The target was a Sel1 repeat family protein from Acidithiobacillus.

Target sequence: MSSNLITKYSDTEIRGLLYQARKGDATALATLERRARAGHVNAQRYLGVYWFRTKEPERAVACWCAAFPHGCRWSRYYYGKALYLGRGIAQNRFWALRQWRLLSGHPSSVGRLARHALYLYATEITD

Starting minibinder sequence: MKKEVLEFLDKKMKKAEKKYPKKDVKVVREFLLNNPEVAENMYEQAKESKENGLPDNSLSLIGGLIKLNVGFDK

The two are predicted to dock like this:
């Protein structure tokens, strides 16, 4: 029987790994990748943040698409942003607005941010 | 997983094999089979995009998943 335990990693710890990976710490990046591969949703979210500003933004979109169906609202918001910009995925502003509309009813900071994005950008498409 | 989602995946895997090695596409197919919520989201994106005359982003997503797996398996 396996002795490996799935441990819940704090958001603060994963943000620390992201910070160190951005500074070039290869061990931090490898740890972040391993946790994302194991299915830890917060690791998937922040690994996506890592990849989005690199030359491989397709990895970022893949991370977020793995995360948001499991309830990560921030990953859905970032997926919408990638769609709107056409970064890491073919541009589709209509589908981007759809993602933000799915968030817009939620009383969280990400829901508020989605409502603000809809306010700013929905009129550009209808024009 | 619903039959229509499985049929959708089979079509997209065949299309992805035109661009990527079959080994890499097989890994992504297994990932999607083991993560049905991701597959269902991809299917709904494709279905609604087609109904609205918008681009289907499934191949781009498959490409991103392949890039993640290729780096991890070596």
């Amino acid at each position: 029987m396996s002795s490996n335990l799935i441990t819940k990693y704090s958001d603060t710890e994963i943000r620390g790994l992201l910070y160190q990976a951005r500074k070039g710490d290869a061990t931090a990046l490898a740890t972040l990748e391993r946790r994302a591969r194991a299915g830890h949703v917060n690791a998937q979210r922040y690994l996506g943040v890592y990849w989005f500003r690199t030359k491989e933004p397709e990895r970022a979109v893949a991370c977020w698409c793995a995360a948001f169906p499991h309830g990560c609202r921030w990953s859905r918001y970032y997926y919408g942003k990638a769609l709107y910009l056409g970064r890491g995925i073919a541009q589709n502003r209509f589908w981007a607005l759809r993602q933000w509309r799915l968030l817009s009813g939620h009383p969280s900071s990400v829901g508020r941010l989605a409502r603000h994005a809809l306010y700013l950008y929905a009129t550009e498409i209808t024009d | 997983m619903k039959k229509e989602v499985l049929e959708f995946l089979d079509k997209k895997m065949k299309k992805a094999e035109k661009k990527y090695p079959k080994k890499d596409v097989k890994v992504v197919r297994e990932f999607l089979l083991n993560n049905p919520e991701v597959a269902e989201n991809m299917y709904e994106q494709a279905k609604e995009s087609k109904e609205n005359g918008l681009p289907d982003n499934s191949l781009s997503l498959i490409g991103g998943l392949i890039k993640l797996n290729v780096g991890f398996d070596k």

Nobody measured binding here; every structure and outcome was a computed prediction.

## Position 41

Mutating the binder's asparagine 41 to glutamine gave a variant predicted to underperform the baseline, our starting design. Asn41, in helix 3, had rested against the target's Phe68. Glutamine is only one carbon longer, yet the model could no longer place the binder reliably.

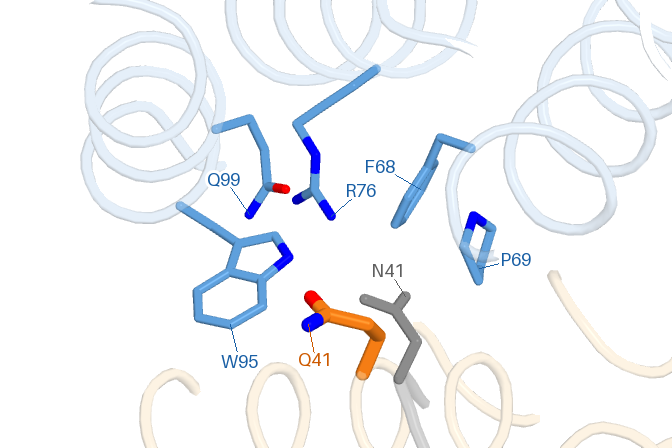
Asparagine 41 to glutamine near Phe68 and Pro69, with the old side chain gray, the new one orange and target residues blue. The close-ups each come from a single predicted structure, whose polar contacts are dashed; the text follows the consensus of the predictions, so the two can differ.

## Positions 57, 60 and 68

Per the model, asparagine 57 to methionine, serine 60 to isoleucine and leucine 68 to phenylalanine together probably impaired recognition severely. Asn57, in a loop, had hydrogen-bonded to the backbone of the target's Ala90, which methionine's side chain cannot do. But with three mutations and no dependable placement, the cause stayed open.

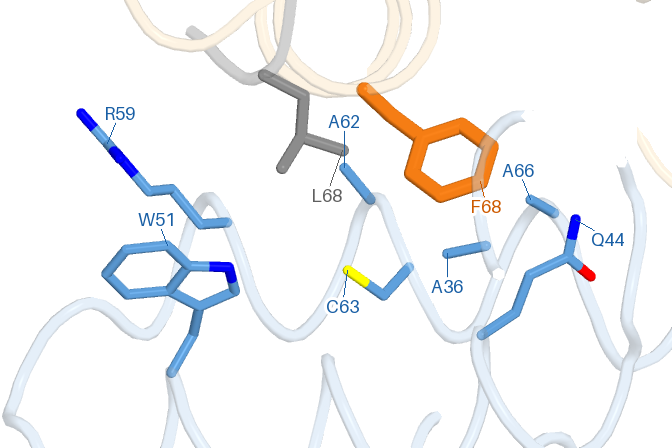
Leucine 68 to phenylalanine, with the target's Arg59, Ala62 and Cys63.

## Position 69

Once the binder acquired asparagine 69 to leucine, the modelled complex was far more stable, and this became the baseline. Asn69, in helix 4, had no lasting target contact, and leucine only grazed the target's Arg37. Elsewhere, the binder's Lys67 gained a salt bridge to the target's Glu56. Leucine favors helices more than asparagine does, so perhaps it steadied helix 4.

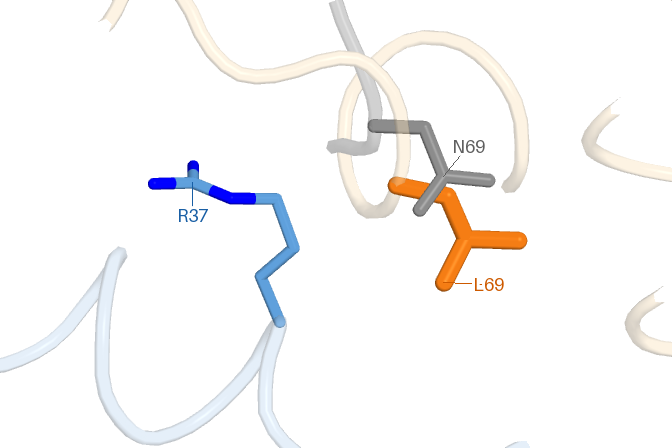
Asparagine 69 to leucine near the target's Arg37, with the old binder overlaid on the new pose.

## Position 41, an aromatic ring

For the asparagine 41 to phenylalanine variant, predicted affinity was far below the baseline's. The ring reached the target's Phe68, Tyr79 and Trp95, but asparagine's hydrogen bond to Tyr79 was gone. Since glutamine had also fared worse, I suspect this spot suited a small side chain.

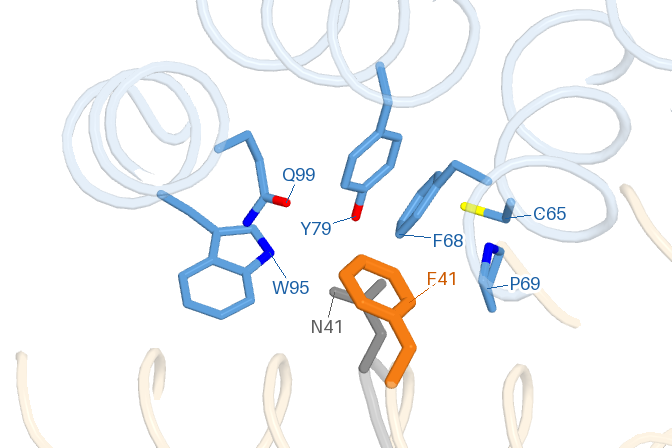
Asparagine 41 to phenylalanine, with the target's Phe68, Tyr79 and Trp95.

## Positions 41, 57 and 67

With asparagine 41 to isoleucine, asparagine 57 to phenylalanine and lysine 67 to glutamine, the modelled association deteriorated sharply. All three positions still touched the target, but they gave up hydrogen bonds to its Tyr79 and Ala90 and salt bridges to its Glu56 and Glu58. Gln67's new hydrogen bond to the target's Arg59 apparently could not compensate.

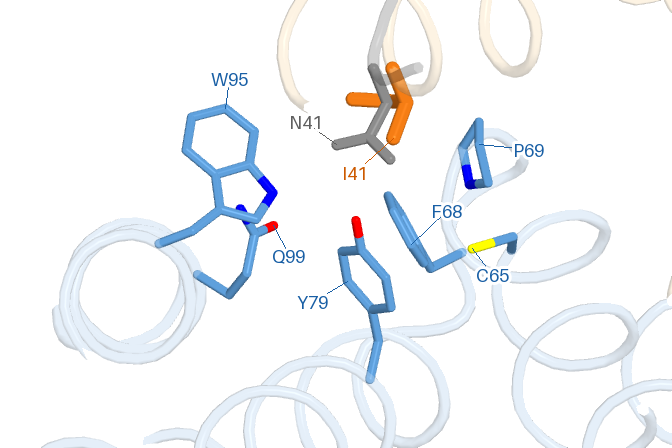
Asparagine 41 to isoleucine, with the target's Phe68 and Tyr79.

## Position 54

Leucine 54 to isoleucine was predicted to roughly match the baseline, and we did not keep it. This loop residue leaned more firmly on the target's Asn92, while the binder's Pro55 lost touch with the target's Ala90, possibly an even trade.

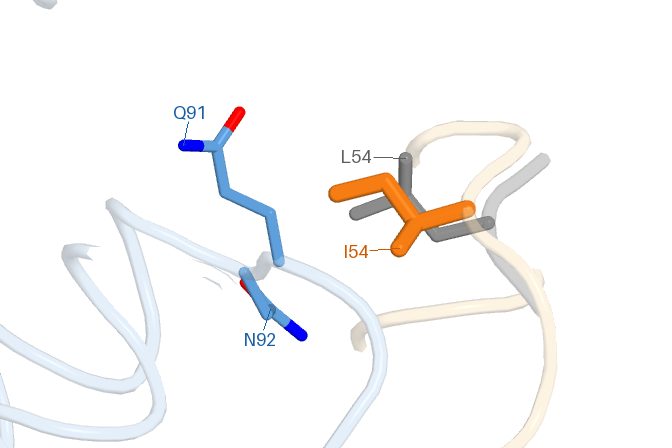
Leucine 54 to isoleucine, with the target's Gln91 and Asn92.

## Positions 61, 67 and 68

According to the model, leucine 61 to phenylalanine, lysine 67 to arginine and leucine 68 to serine probably damaged recognition badly. No trustworthy pose emerged. These helix 4 leucines had covered the target's Cys65, Ala36 and Cys63, so a bulky ring or a small polar serine might have spoiled that hydrophobic fit.

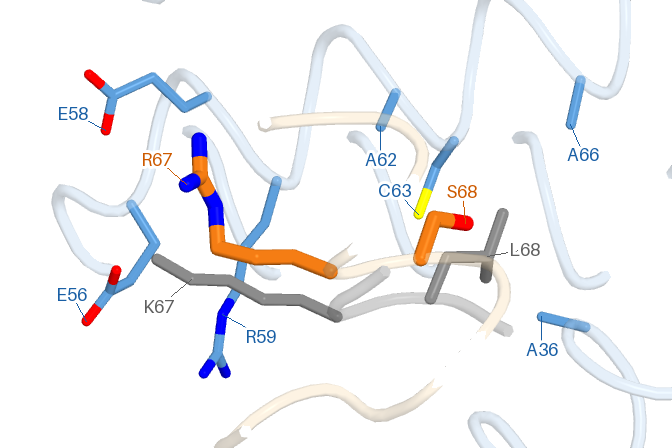
Lysine 67 to arginine and leucine 68 to serine, with the target's Glu56, Glu58 and Cys63.

## Position 69, a charge

When the binder took on leucine 69 to glutamate, the complex was expected to be much less stable. Glutamate formed no steady pairing with the target's Arg37, and the binder's Lys67 lost its bridge to the target's Glu56. Glutamate also suits helices, so leucine's advantage may have owed more to hydrophobicity.

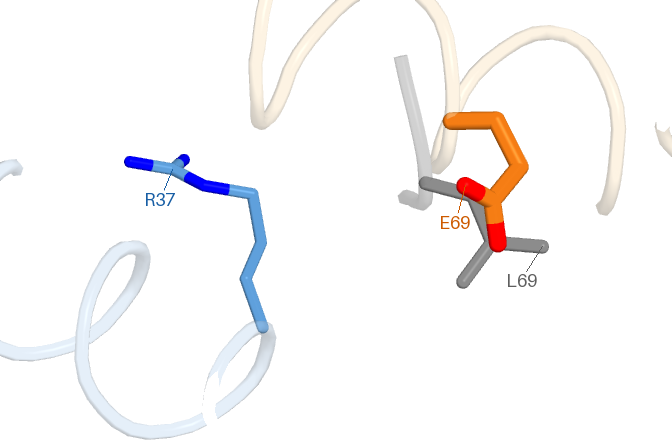
Leucine 69 to glutamate, with the target's Arg37.

## Position 31

The phenylalanine 31 to tyrosine variant had higher predicted affinity, and it became the baseline. The contacts did not explain this. The helix 2 ring drew back from the target's Ala66, and the binder lost its hydrogen bond to the target's Tyr79 and its bridge to Glu56, so neither seemed essential.

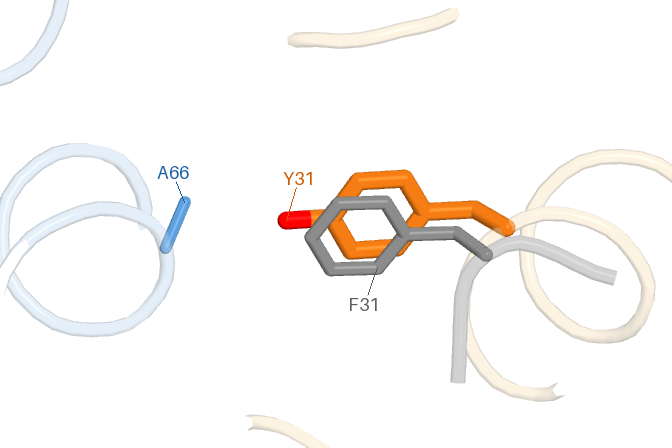
Phenylalanine 31 to tyrosine, with the target's Ala66.

## Positions 48, 49 and 55

With glutamate 48 to arginine, serine 49 to leucine and proline 55 to alanine, the predicted association weakened greatly, leaving the binder's position uncertain. Glu48 and Ser49, in helix 3, had both hydrogen-bonded to the target's Asn92, and Pro55 had lain against its Ala90. Any of these mutations could have mattered.

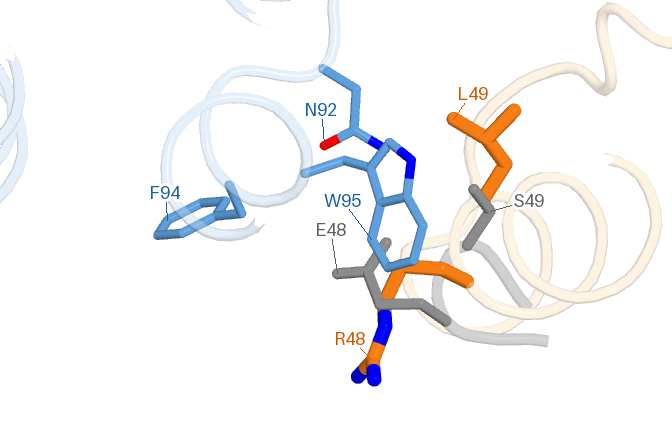
Glutamate 48 to arginine and serine 49 to leucine, with the target's Asn92, Phe94 and Trp95.

## Positions 12, 61 and 72

Together, lysine 12 to glutamine, leucine 61 to isoleucine and phenylalanine 72 to isoleucine were predicted to outperform the baseline, and all were carried forward. Ile61 kept leucine's contacts with the target's Cys65 and Ile89, and neither Gln12 nor Ile72 held a target contact. The binder's Leu65 regained the target's Ala62, but I could not credit any one mutation.

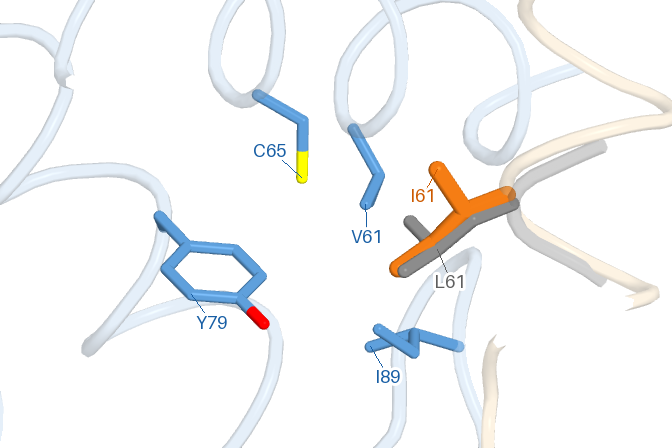
Leucine 61 to isoleucine, with the target's Cys65 and Ile89.

## Position 71

In the model, glycine 71 to glutamate probably left recognition about as it was, so the baseline stayed. This loop position went from brushing the target's Arg37 to forming a salt bridge with it. Exposed charge pairs compete with water, which may explain the lack of gain.

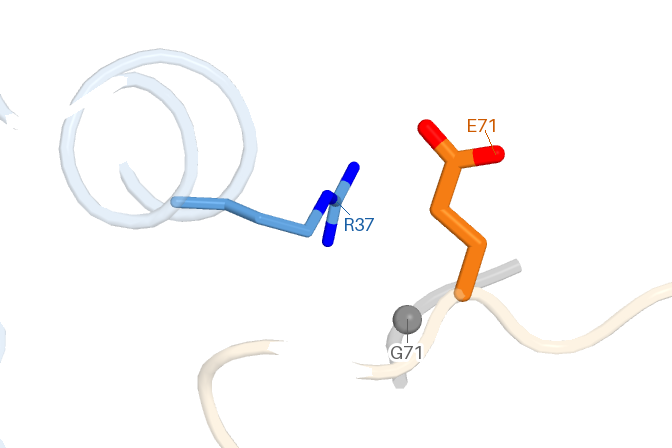
Glycine 71 to glutamate, with the target's Arg37.

## Position 54, a shorter branch

Given leucine 54 to valine, the computed complex was about as stable as before, and leucine stayed. Valine lost the target's Phe94 and only skimmed its Asn92, suggesting that those contacts contributed little.

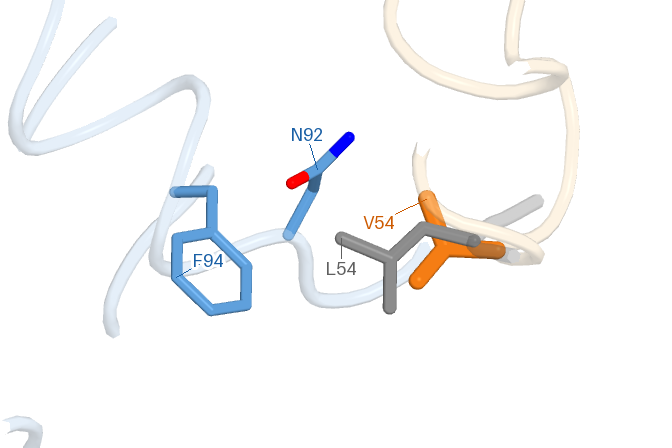
Leucine 54 to valine, with the target's Asn92 and Phe94.

## Positions 54, 55 and 57

For the variant combining leucine 54 to histidine, proline 55 to histidine and asparagine 57 to leucine, predicted affinity was much lower. Each residue kept its target neighbors, but Leu57 could not hydrogen-bond to the target's Ala90 backbone. That loss was a plausible cause, though helix 4 also shed contacts.

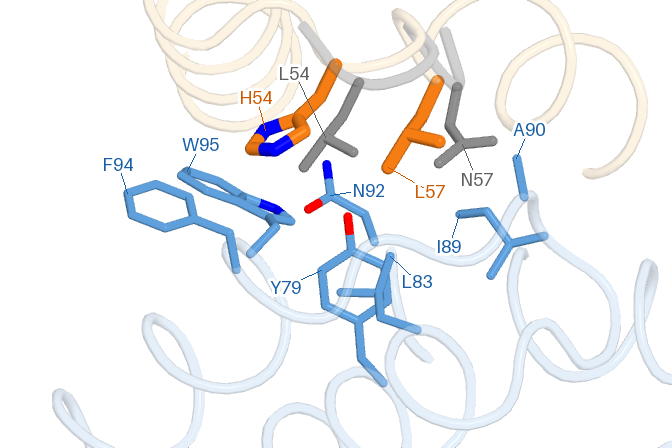
Asparagine 57 to leucine and leucine 54 to histidine, with the target's Ile89, Ala90, Asn92 and Phe94.

## Position 57

With asparagine 57 to aspartate alone, the modelled association deteriorated markedly. The binder adopted a different pose, with Asp57 leaving the target's Ile89 and Ala90 for its Phe68 and a salt bridge to Arg76. Aspartate has nearly asparagine's shape but is charged and cannot donate a side-chain hydrogen bond, so the neutral amide probably anchored the loop.

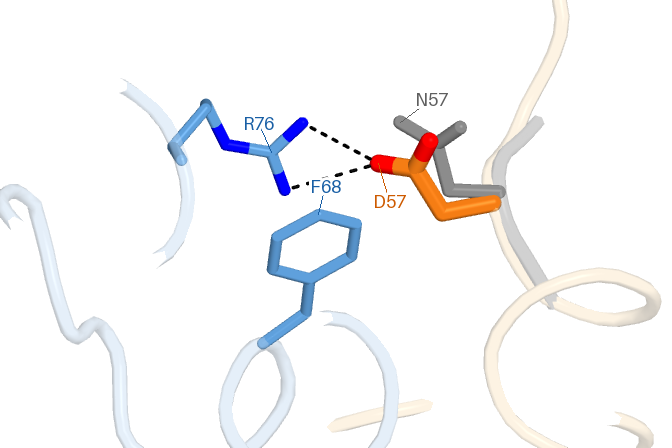
Asparagine 57 to aspartate, with the target's Phe68 and Arg76 and the old binder overlaid on the new pose.

## Positions 48, 68 and 73

Glutamate 48 to lysine, leucine 68 to phenylalanine and aspartate 73 to glutamate were predicted to fall far short of the baseline. Lys48 stayed against the target's Trp95 but forfeited the salt bridge to its Arg98, a likely cost. Phe68 in the binder reached additional target residues, Arg37 and Leu47, without rescuing the variant, and position 73 remained unengaged.

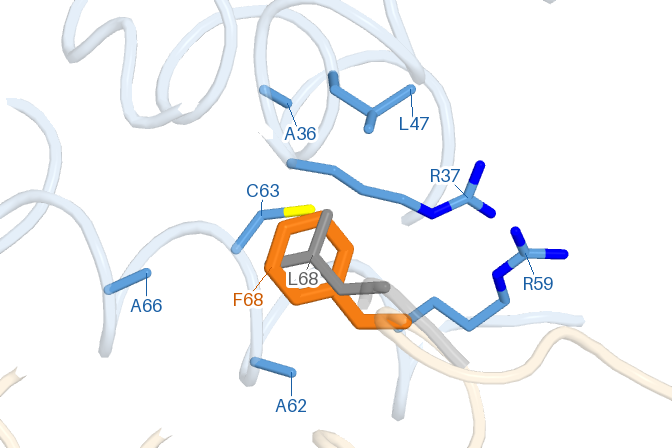
Leucine 68 to phenylalanine, with the target's Ala36, Arg37, Leu47 and Cys63.

## Positions 44, 48 and 68

Per the model, glutamate 44 to aspartate, glutamate 48 to alanine and leucine 68 to alanine probably impaired recognition heavily. The binder found no convincing placement. Shortening these side chains presumably removed both the bridge to the target's Arg98 and the cover over its Ala36 and Cys63.

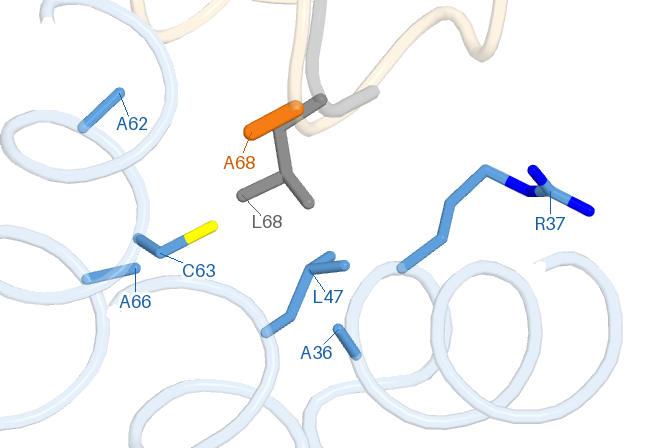
Leucine 68 to alanine, with the target's Ala36 and Cys63 and the variant overlaid on the earlier design's pose.

## Positions 37, 52 and 67

After glutamate 37 to tryptophan, asparagine 52 to isoleucine and lysine 67 to asparagine, the predicted complex was far less stable. Trp37 spread from the target's Pro69 onto its His70 and Met1, and Ile52 stayed on its Phe94. Asn67 lost the bridges to the target's Glu56 and Glu58, my leading suspect.

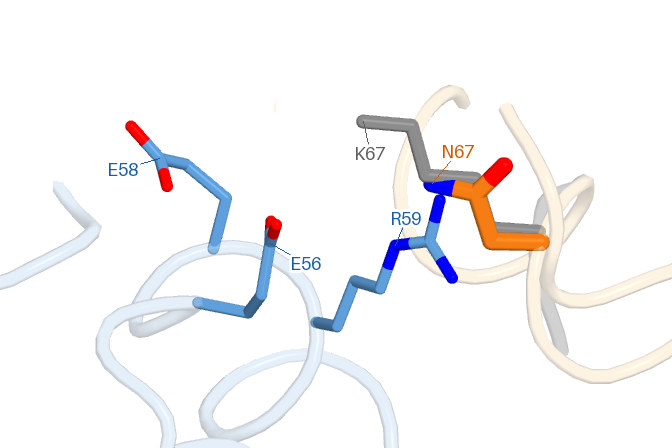
Lysine 67 to asparagine, with the target's Glu56, Glu58 and Arg59.

## What the target asked for

The best design carried Gln12, Tyr31, Ile61, Leu69 and Ile72, and was predicted to bind far better than the start, with a confidently modelled interface.

Final sequence: MKKEVLEFLDKQMKKAEKKYPKKDVKVVREYLLNNPEVAENMYEQAKESKENGLPDNSLSIIGGLIKLLVGIDK

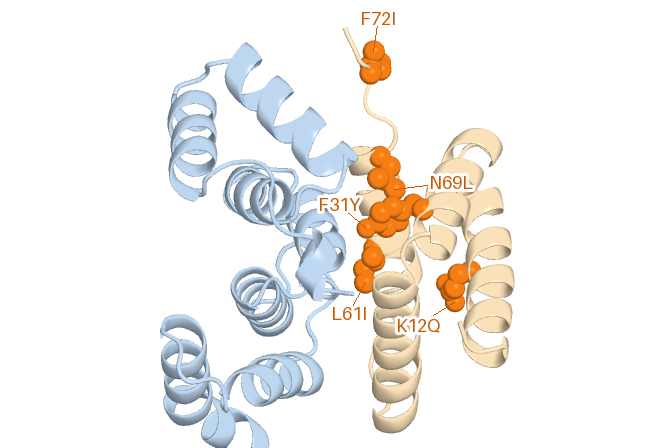
The final complex, target pale blue and binder pale orange, with side chains that differ from the start as orange spheres.

Single mutations gave the clearest lessons. The predictions favored Asn57 at the target's Ala90 backbone, compact Asn41 against its Phe68, and leucine at 69 and tyrosine at 31, although those two scarcely touched the target. Position 54 accepted leucine, isoleucine or valine.

More tentatively, from combined mutations, they favored aliphatic residues at 61 and 68 over the target's Cys65 and Cys63, Glu48 beside its Trp95 and Arg98, and Lys67 facing its Glu56 and Glu58. They argued against enlarging position 41, putting an acid at 57 or 69, and trading these polar pairings for extra hydrophobic contact.